Side-chain swaps in a minibinder against an OsmC-like protein

The target is an OsmC-like protein from Streptomyces.

Target sequence: MIEVTHVANRAFALFVRDHELTVDQPVEEGGDNDGPTPLELFVSALASCAASDATRFLRLLDQPYEHLRVKADFTLADGPAPRITGIRLRVLPPTPLTAVLEQSLRAVVGRCAVHNSLCAPPGITVEIG

Starting binder sequence: SVDERAARIIDEFAREEGGRLTERQRASVREIRAAMDRVLGARGEGERKARLREAVALMFLRSRDPALREMIRRTLLVFTSN

All structures and effects on binding described here are computed predictions, not measurements.

The first mutant changes the binder's glutamate 54 to aspartate, and predicted affinity rises. Glu54, on helix 3, only grazes the target's Arg111, whereas Asp54 forms a salt bridge with it. The charge is the same, so the shorter side chain may simply place its carboxylate better. This becomes the best design so far.

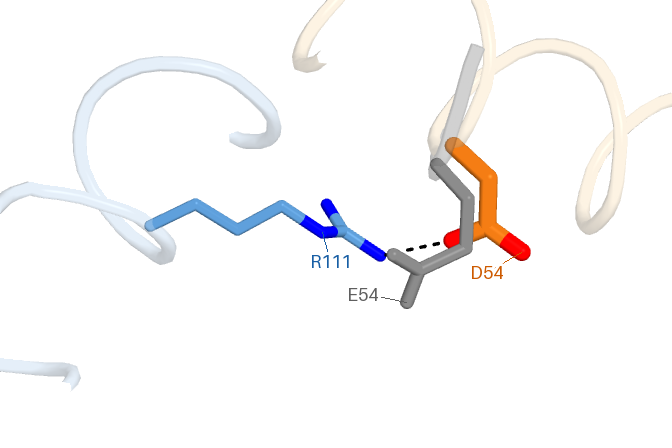
Glutamate 54 to aspartate beside the target's Arg111, with the old side chain in gray, the new one in orange and the target in blue. Each close-up shows one of several predicted models, with close polar atoms joined by dashes; the description keeps to bonds found in a majority of the models.

Changing methionine 36 to phenylalanine, serine 63 to alanine and leucine 77 to lysine in that design is expected to hurt. Lys77 keeps contact with the target's Leu61 and adds a salt bridge to its Asp62. However, Ala63 cannot make serine's hydrogen bond to target Arg56, and the binder's Arg64 loses a salt bridge to target Asp53. Position 36, on helix 2, has no lasting target contact. The three effects cannot be separated, and none of the swaps is kept.

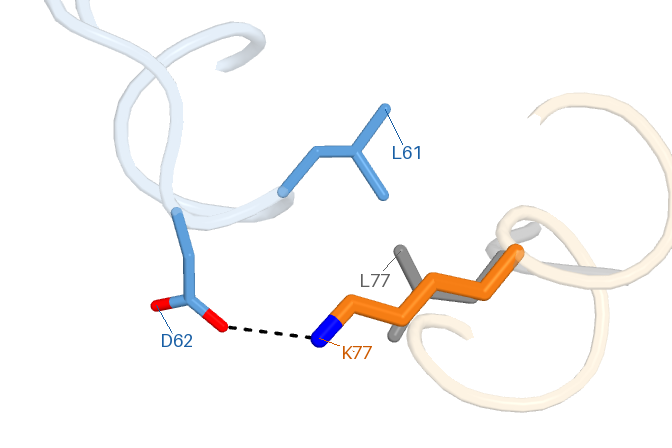
Leucine 77 to lysine, with the target's Leu61 and Asp62.

Arginine 53 to tryptophan, valine 56 to leucine and arginine 73 to proline together bring a large predicted loss. Originally, Arg53 and Val56 rest on the target's Ala107 and Ser104, while Arg73 lies against its Leu60 and pairs with its Asp62. The mutant cannot be placed reliably on the target. Proline probably disturbs helix 4, and the larger side chains on helix 3 may add crowding.

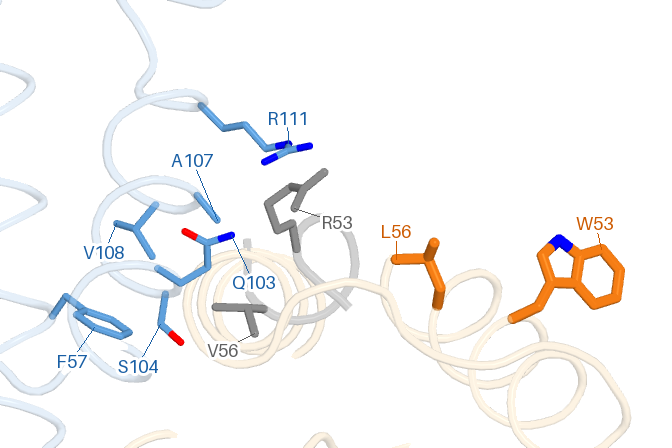
Arginine 53 to tryptophan and valine 56 to leucine, overlaid on the earlier pose near the target's Ser104 and Ala107.

Returning aspartate 54 to glutamate while changing arginine 69 to glutamate leaves predicted affinity about level, so Asp54 and Arg69 stay. Residue 69, on helix 4, leans on the target's Leu60 with either charge, presumably through its carbon stem. Glu54 does form the salt bridge to target Arg111 here, so that pairing does not strictly require aspartate.

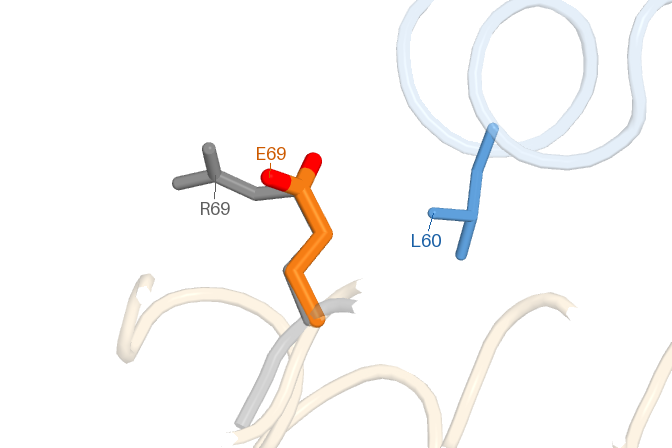
Arginine 69 to glutamate, beside the target's Leu60.

With arginine 53 to leucine, valine 56 to methionine and serine 63 to threonine, predicted affinity falls. All three sit on helix 3, where the original residues meet the target's Ala107, Ser104 and Arg56, respectively. No dependable bound arrangement emerges, so the contacts cannot show which swap is responsible.

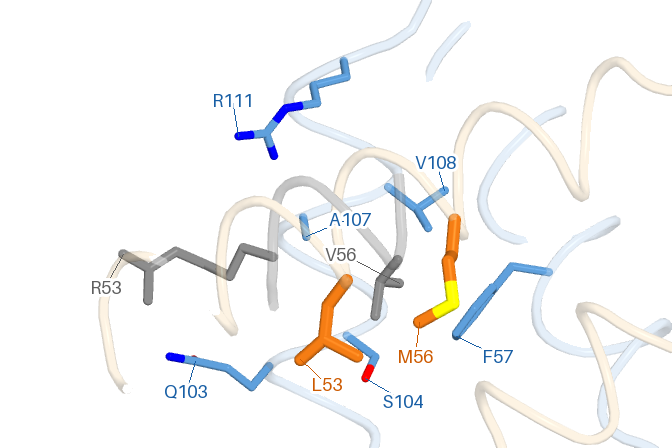
Arginine 53 to leucine and valine 56 to methionine, superimposed on the earlier pose near the target's Ser104 and Ala107.

Pairing arginine 73 to proline with phenylalanine 79 to tyrosine is expected to hurt badly. Phe79 only brushes the target's Val100, while Arg73 engages its Leu60 and Asp62, and the mutant's position is uncertain. Proline is the likelier cause, since it removes both the charge and a backbone hydrogen bond that supports the helix. Both mutants carrying it fare very poorly, though neither tests it alone.

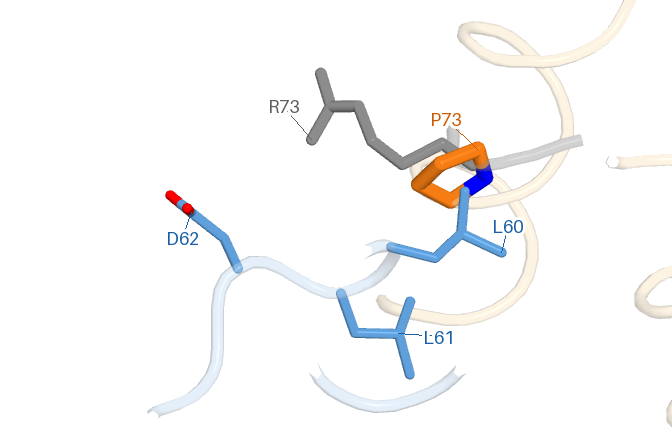
Arginine 73 to proline, with the target's Leu60, Leu61 and Asp62.

Phenylalanine 60 to glutamate, arginine 64 to tyrosine and arginine 73 to methionine make predicted affinity fall steeply. Phe60, on helix 3, nestles among the target's Asp53, Arg56, Phe57 and Val108, and Arg64 and Arg73 each supply a salt bridge. The mutant has no trustworthy placement. A carboxylate probably suits that partly nonpolar site poorly, and neither tyrosine nor methionine can replace a positive charge.

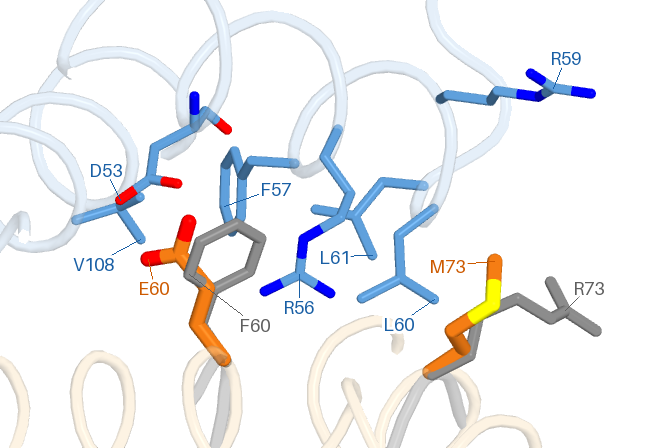
Phenylalanine 60 to glutamate and arginine 73 to methionine, overlaid on the earlier pose with the target's Asp53, Arg56, Phe57, Leu60 and Val108.

A mutant combining arginine 69 to phenylalanine with leucine 76 to phenylalanine gives a predicted loss. Arg69 lies on the target's Leu60, and Leu76 lightly touches its Phe57, Leu60 and Leu61. Rigid rings may fit this nonpolar patch less easily than the original side chains, but the modelled complex is too uncertain to confirm that.

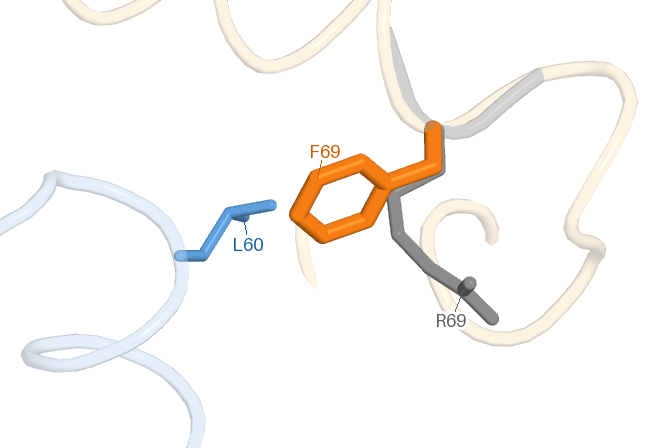
Arginine 69 to phenylalanine, placed on the earlier pose beside the target's Leu60.

Threonine 22 to serine with phenylalanine 60 to histidine is expected to hurt. Position 22 lies in a loop and makes no persistent target contact. His60 retains the backbone hydrogen bond to the target's Arg56, adds another hydrogen bond to it, and still meets its Phe57 and Val108, but no longer its Asp53. The added bond apparently does not make up for a smaller, more polar ring.

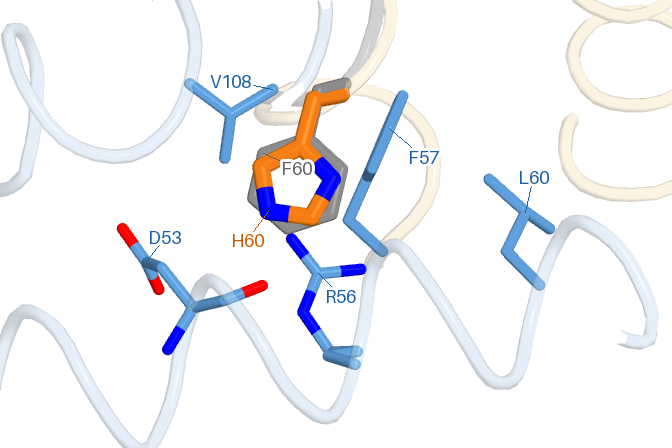
Phenylalanine 60 to histidine, among the target's Asp53, Arg56, Phe57 and Val108.

Changing the binder's arginine 53 to aspartate and its leucine 61 to asparagine yields a large predicted gain. Residue 53 sits against the target's Ala107 before and after, but an acid plausibly suits the nearby target Arg111 better than another positive charge does. Asn61 just reaches target Arg56, where leucine had no steady contact, and the binder's Ser63 now settles against target Leu60. Either swap could contribute, and both enter the best design so far.

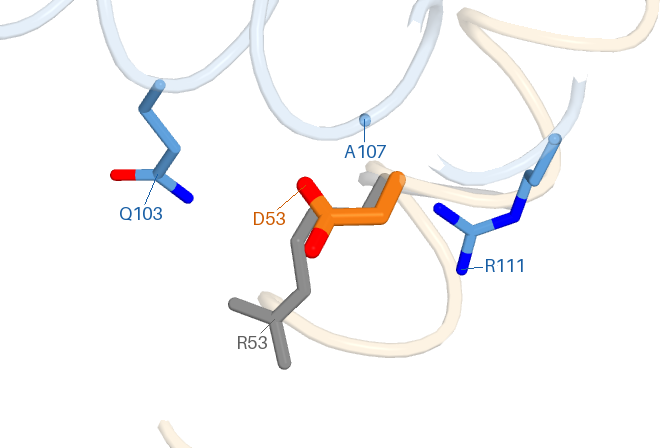
Arginine 53 to aspartate, with the target's Gln103, Ala107 and Arg111.

When aspartate 54 to asparagine, serine 63 to asparagine and arginine 69 to proline are added, predicted affinity falls sharply. The salt bridge to the target's Arg111 becomes a hydrogen bond, and both residue 63 and the binder's Phe60 lose their hydrogen bonds to target Arg56. Pro69 gives up the contact with target Leu60 and may distort helix 4, so the cost is probably shared.

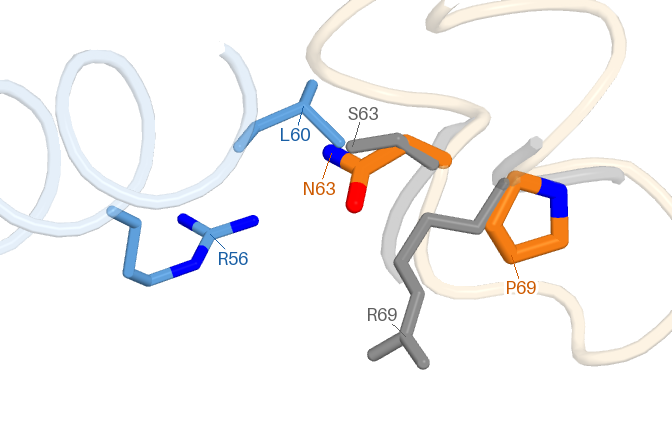
Serine 63 to asparagine and arginine 69 to proline, near the target's Arg56 and Leu60.

Valine 29 to leucine, aspartate 53 to arginine and alanine 57 to serine amount to a predicted loss. The contacts do not explain it: residue 29 stays off the target, while residues 53 and 57 still touch its Ala107 and Arg111. The result fits a preference for negative charge at binder position 53, although the new hydroxyl at 57 could also matter.

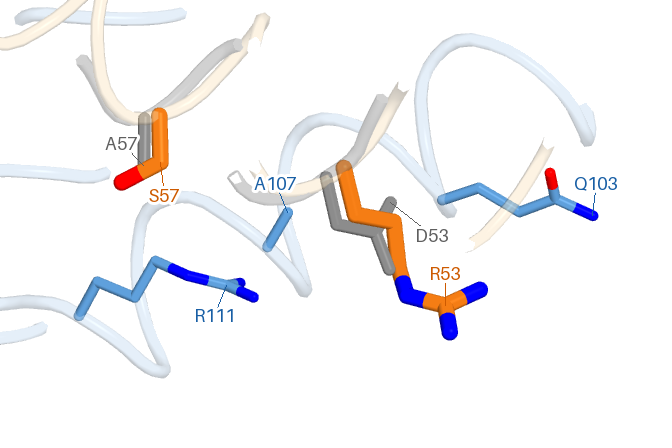
Aspartate 53 to arginine and alanine 57 to serine, with the target's Gln103, Ala107 and Arg111.

Glycine 19 to alanine, alanine 57 to valine and phenylalanine 79 to leucine are together expected to help. Ala57 meets only the target's Arg111, whereas the branched Val57 also reaches its Ala107 and Val108. The binder's Val56 shifts from target Ser104 to Phe57, and its Thr80 loses contact with target Leu61. Residue 79 still only skims target Val100, and Ala19 stays clear of the interface, though it may steady helix 1. Fuller packing at 57 is a plausible but unisolated cause. All three swaps are carried forward.

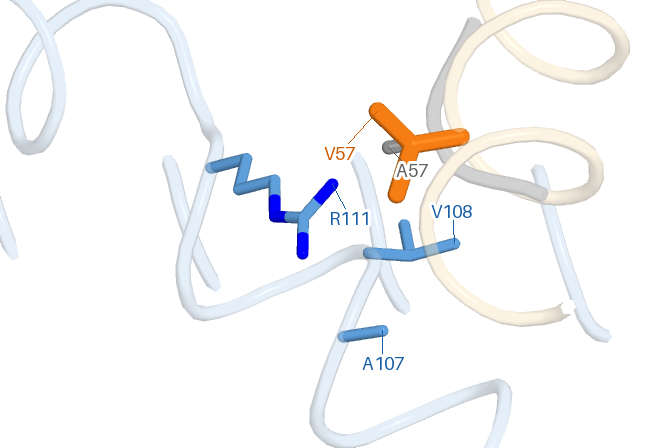
Alanine 57 to valine, with the target's Ala107, Val108 and Arg111.

The single swap of leucine 76 to asparagine lowers predicted affinity. Both side chains reach from helix 4 to the target's Leu61, so the contact survives while its chemistry changes. An amide probably gives up favorable interactions with water there and receives little from a leucine in return.

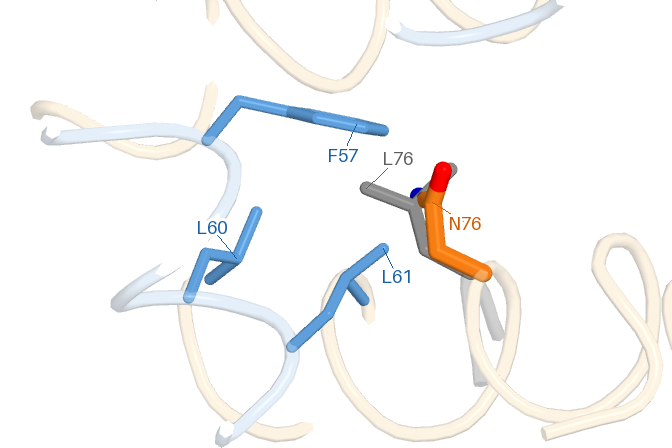
Leucine 76 to asparagine, facing the target's Phe57, Leu60 and Leu61.

Leucine 76 to phenylalanine with asparagine 82 to glutamate produces a predicted loss. The ring spreads beyond the target's Leu61 to its Phe57 and Leu60, but the binder's Val56 loses its own contact with Phe57. Terminal residue 82 hardly meets target Val100 in either form. Extra bulk at 76 may therefore disturb neighboring packing, in keeping with the earlier mutant containing Phe76.

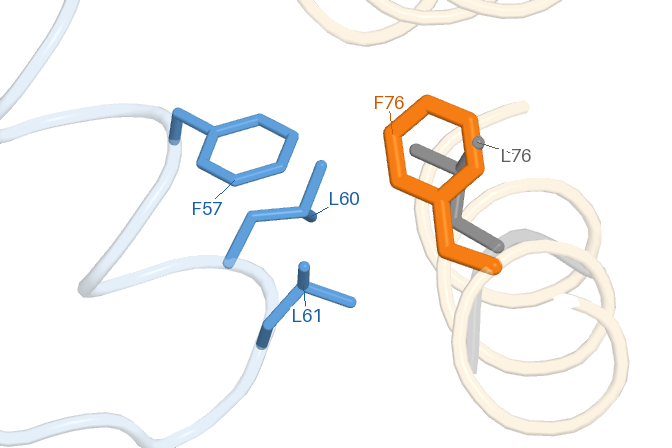
Leucine 76 to phenylalanine, facing the target's Phe57, Leu60 and Leu61.

Valine 57 to leucine, on its own, is expected to hurt. Leucine keeps the contact with the target's Arg111 but loses those with its Ala107 and Val108. Valine branches right next to the backbone and seems to fill a space that alanine is too small for and leucine, branching farther out, misses.

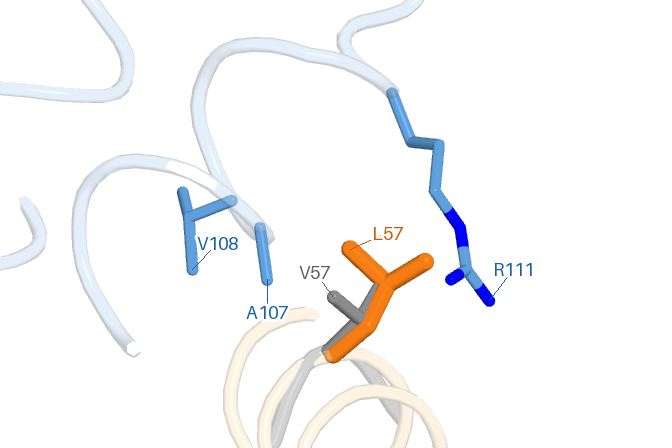
Valine 57 to leucine, with the target's Ala107, Val108 and Arg111.

Arginine 64 to lysine and leucine 77 to lysine make little difference to predicted affinity and are not kept. Lys64, like arginine, lies against the target's Arg56 despite their like charges. Lys77 preserves the contact with target Leu61 and pairs with target Asp62. The cost of drawing those charges out of water may offset the new salt bridge.

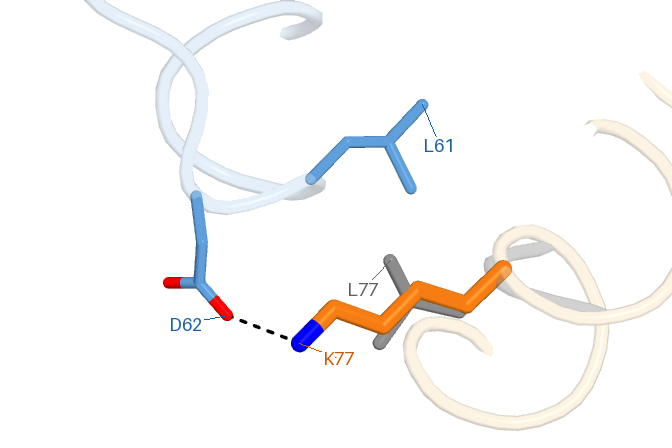
Leucine 77 to lysine, beside the target's Leu61 and Asp62.

With serine 63 to alanine and leucine 77 to isoleucine, predicted affinity holds about steady, and the best design so far stands. Contacts with the target's Leu60 and Leu61 persist, and the lost hydrogen bond to its Arg56 appears dispensable here. Since Ala63 and Lys77 are each tolerated in this background, Phe36 becomes a suspect in the earlier loss involving all three, although that mutant has a different parent.

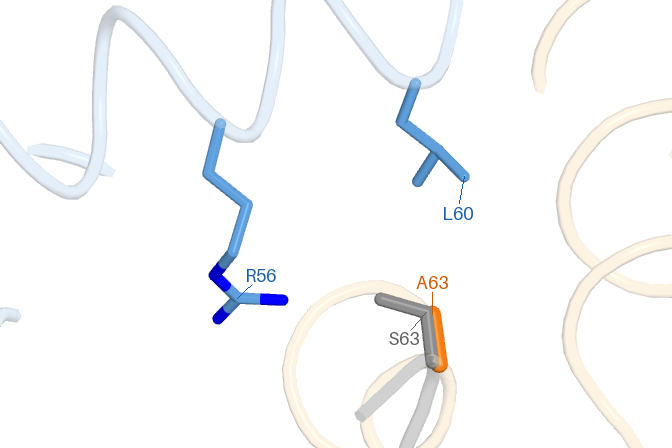
Serine 63 to alanine, near the target's Arg56 and Leu60.

Arginine 20 to alanine is expected to be roughly neutral. Neither side chain at this helix 1 position makes lasting contact with the target, which fits the lack of effect, and Arg20 is retained.

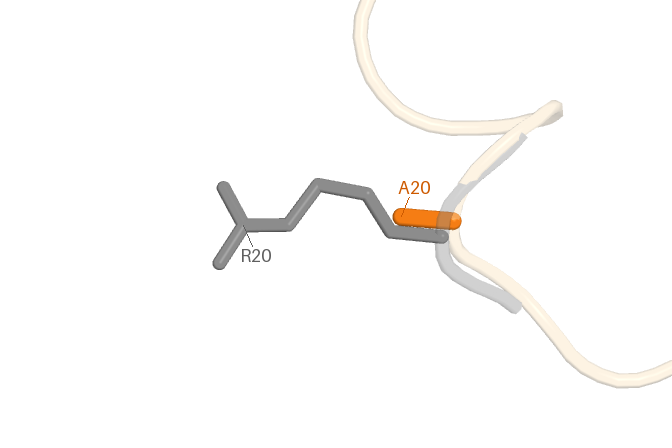
Arginine 20 to alanine, with no target residue near enough to draw.

The best design overall carries glycine 19 to alanine, arginine 53 to aspartate, glutamate 54 to aspartate, alanine 57 to valine, leucine 61 to asparagine and phenylalanine 79 to leucine. It shows a large predicted gain over the start, and its interface is modelled with confidence.

Its sequence is: SVDERAARIIDEFAREEGARLTERQRASVREIRAAMDRVLGARGEGERKARLDDAVVLMFNRSRDPALREMIRRTLLVLTSN

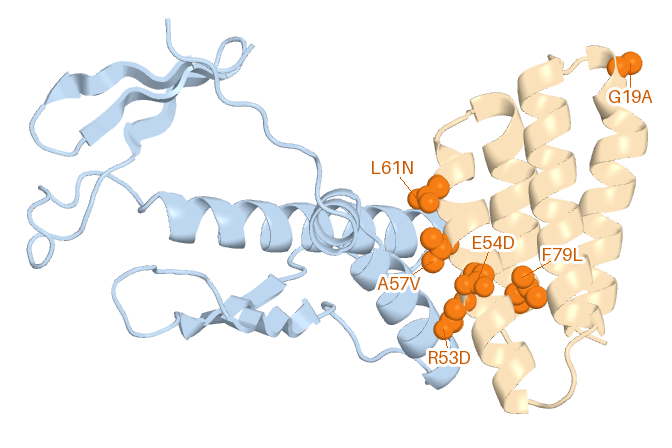
The whole final complex, with the target in pale blue, the binder in pale orange and the side chains that differ from the start as orange spheres.

The predictions favor a binder that meets this target with well-fitted nonpolar side chains on helices 3 and 4, flanked by complementary charges. On helix 3, Phe60 sits among the target's Asp53, Arg56, Phe57 and Val108, Val56 touches its Phe57, and Val57 fits against its Ala107, Val108 and Arg111. Acids are favored at binder positions 53 and 54, where the final design hydrogen bonds to target Gln103 and forms a salt bridge with target Arg111, respectively. Asn61 shares the credit for the largest predicted gain despite making little contact.

On helix 4, the favored arrangement has Arg69 and Arg73 covering the target's Leu60, Arg73 pairing with its Asp62, Leu76 and Leu77 covering its Leu61, and Thr80 meeting its Val100 and Leu101. Binder positions 63, 64, 69 and 77 accept some variation. The clearest swaps to avoid are leucine at 57 and asparagine at 76. Combined mutants also argue against proline in helix 4, a polar or charged residue at 60, arginine at 53 and phenylalanine at 76.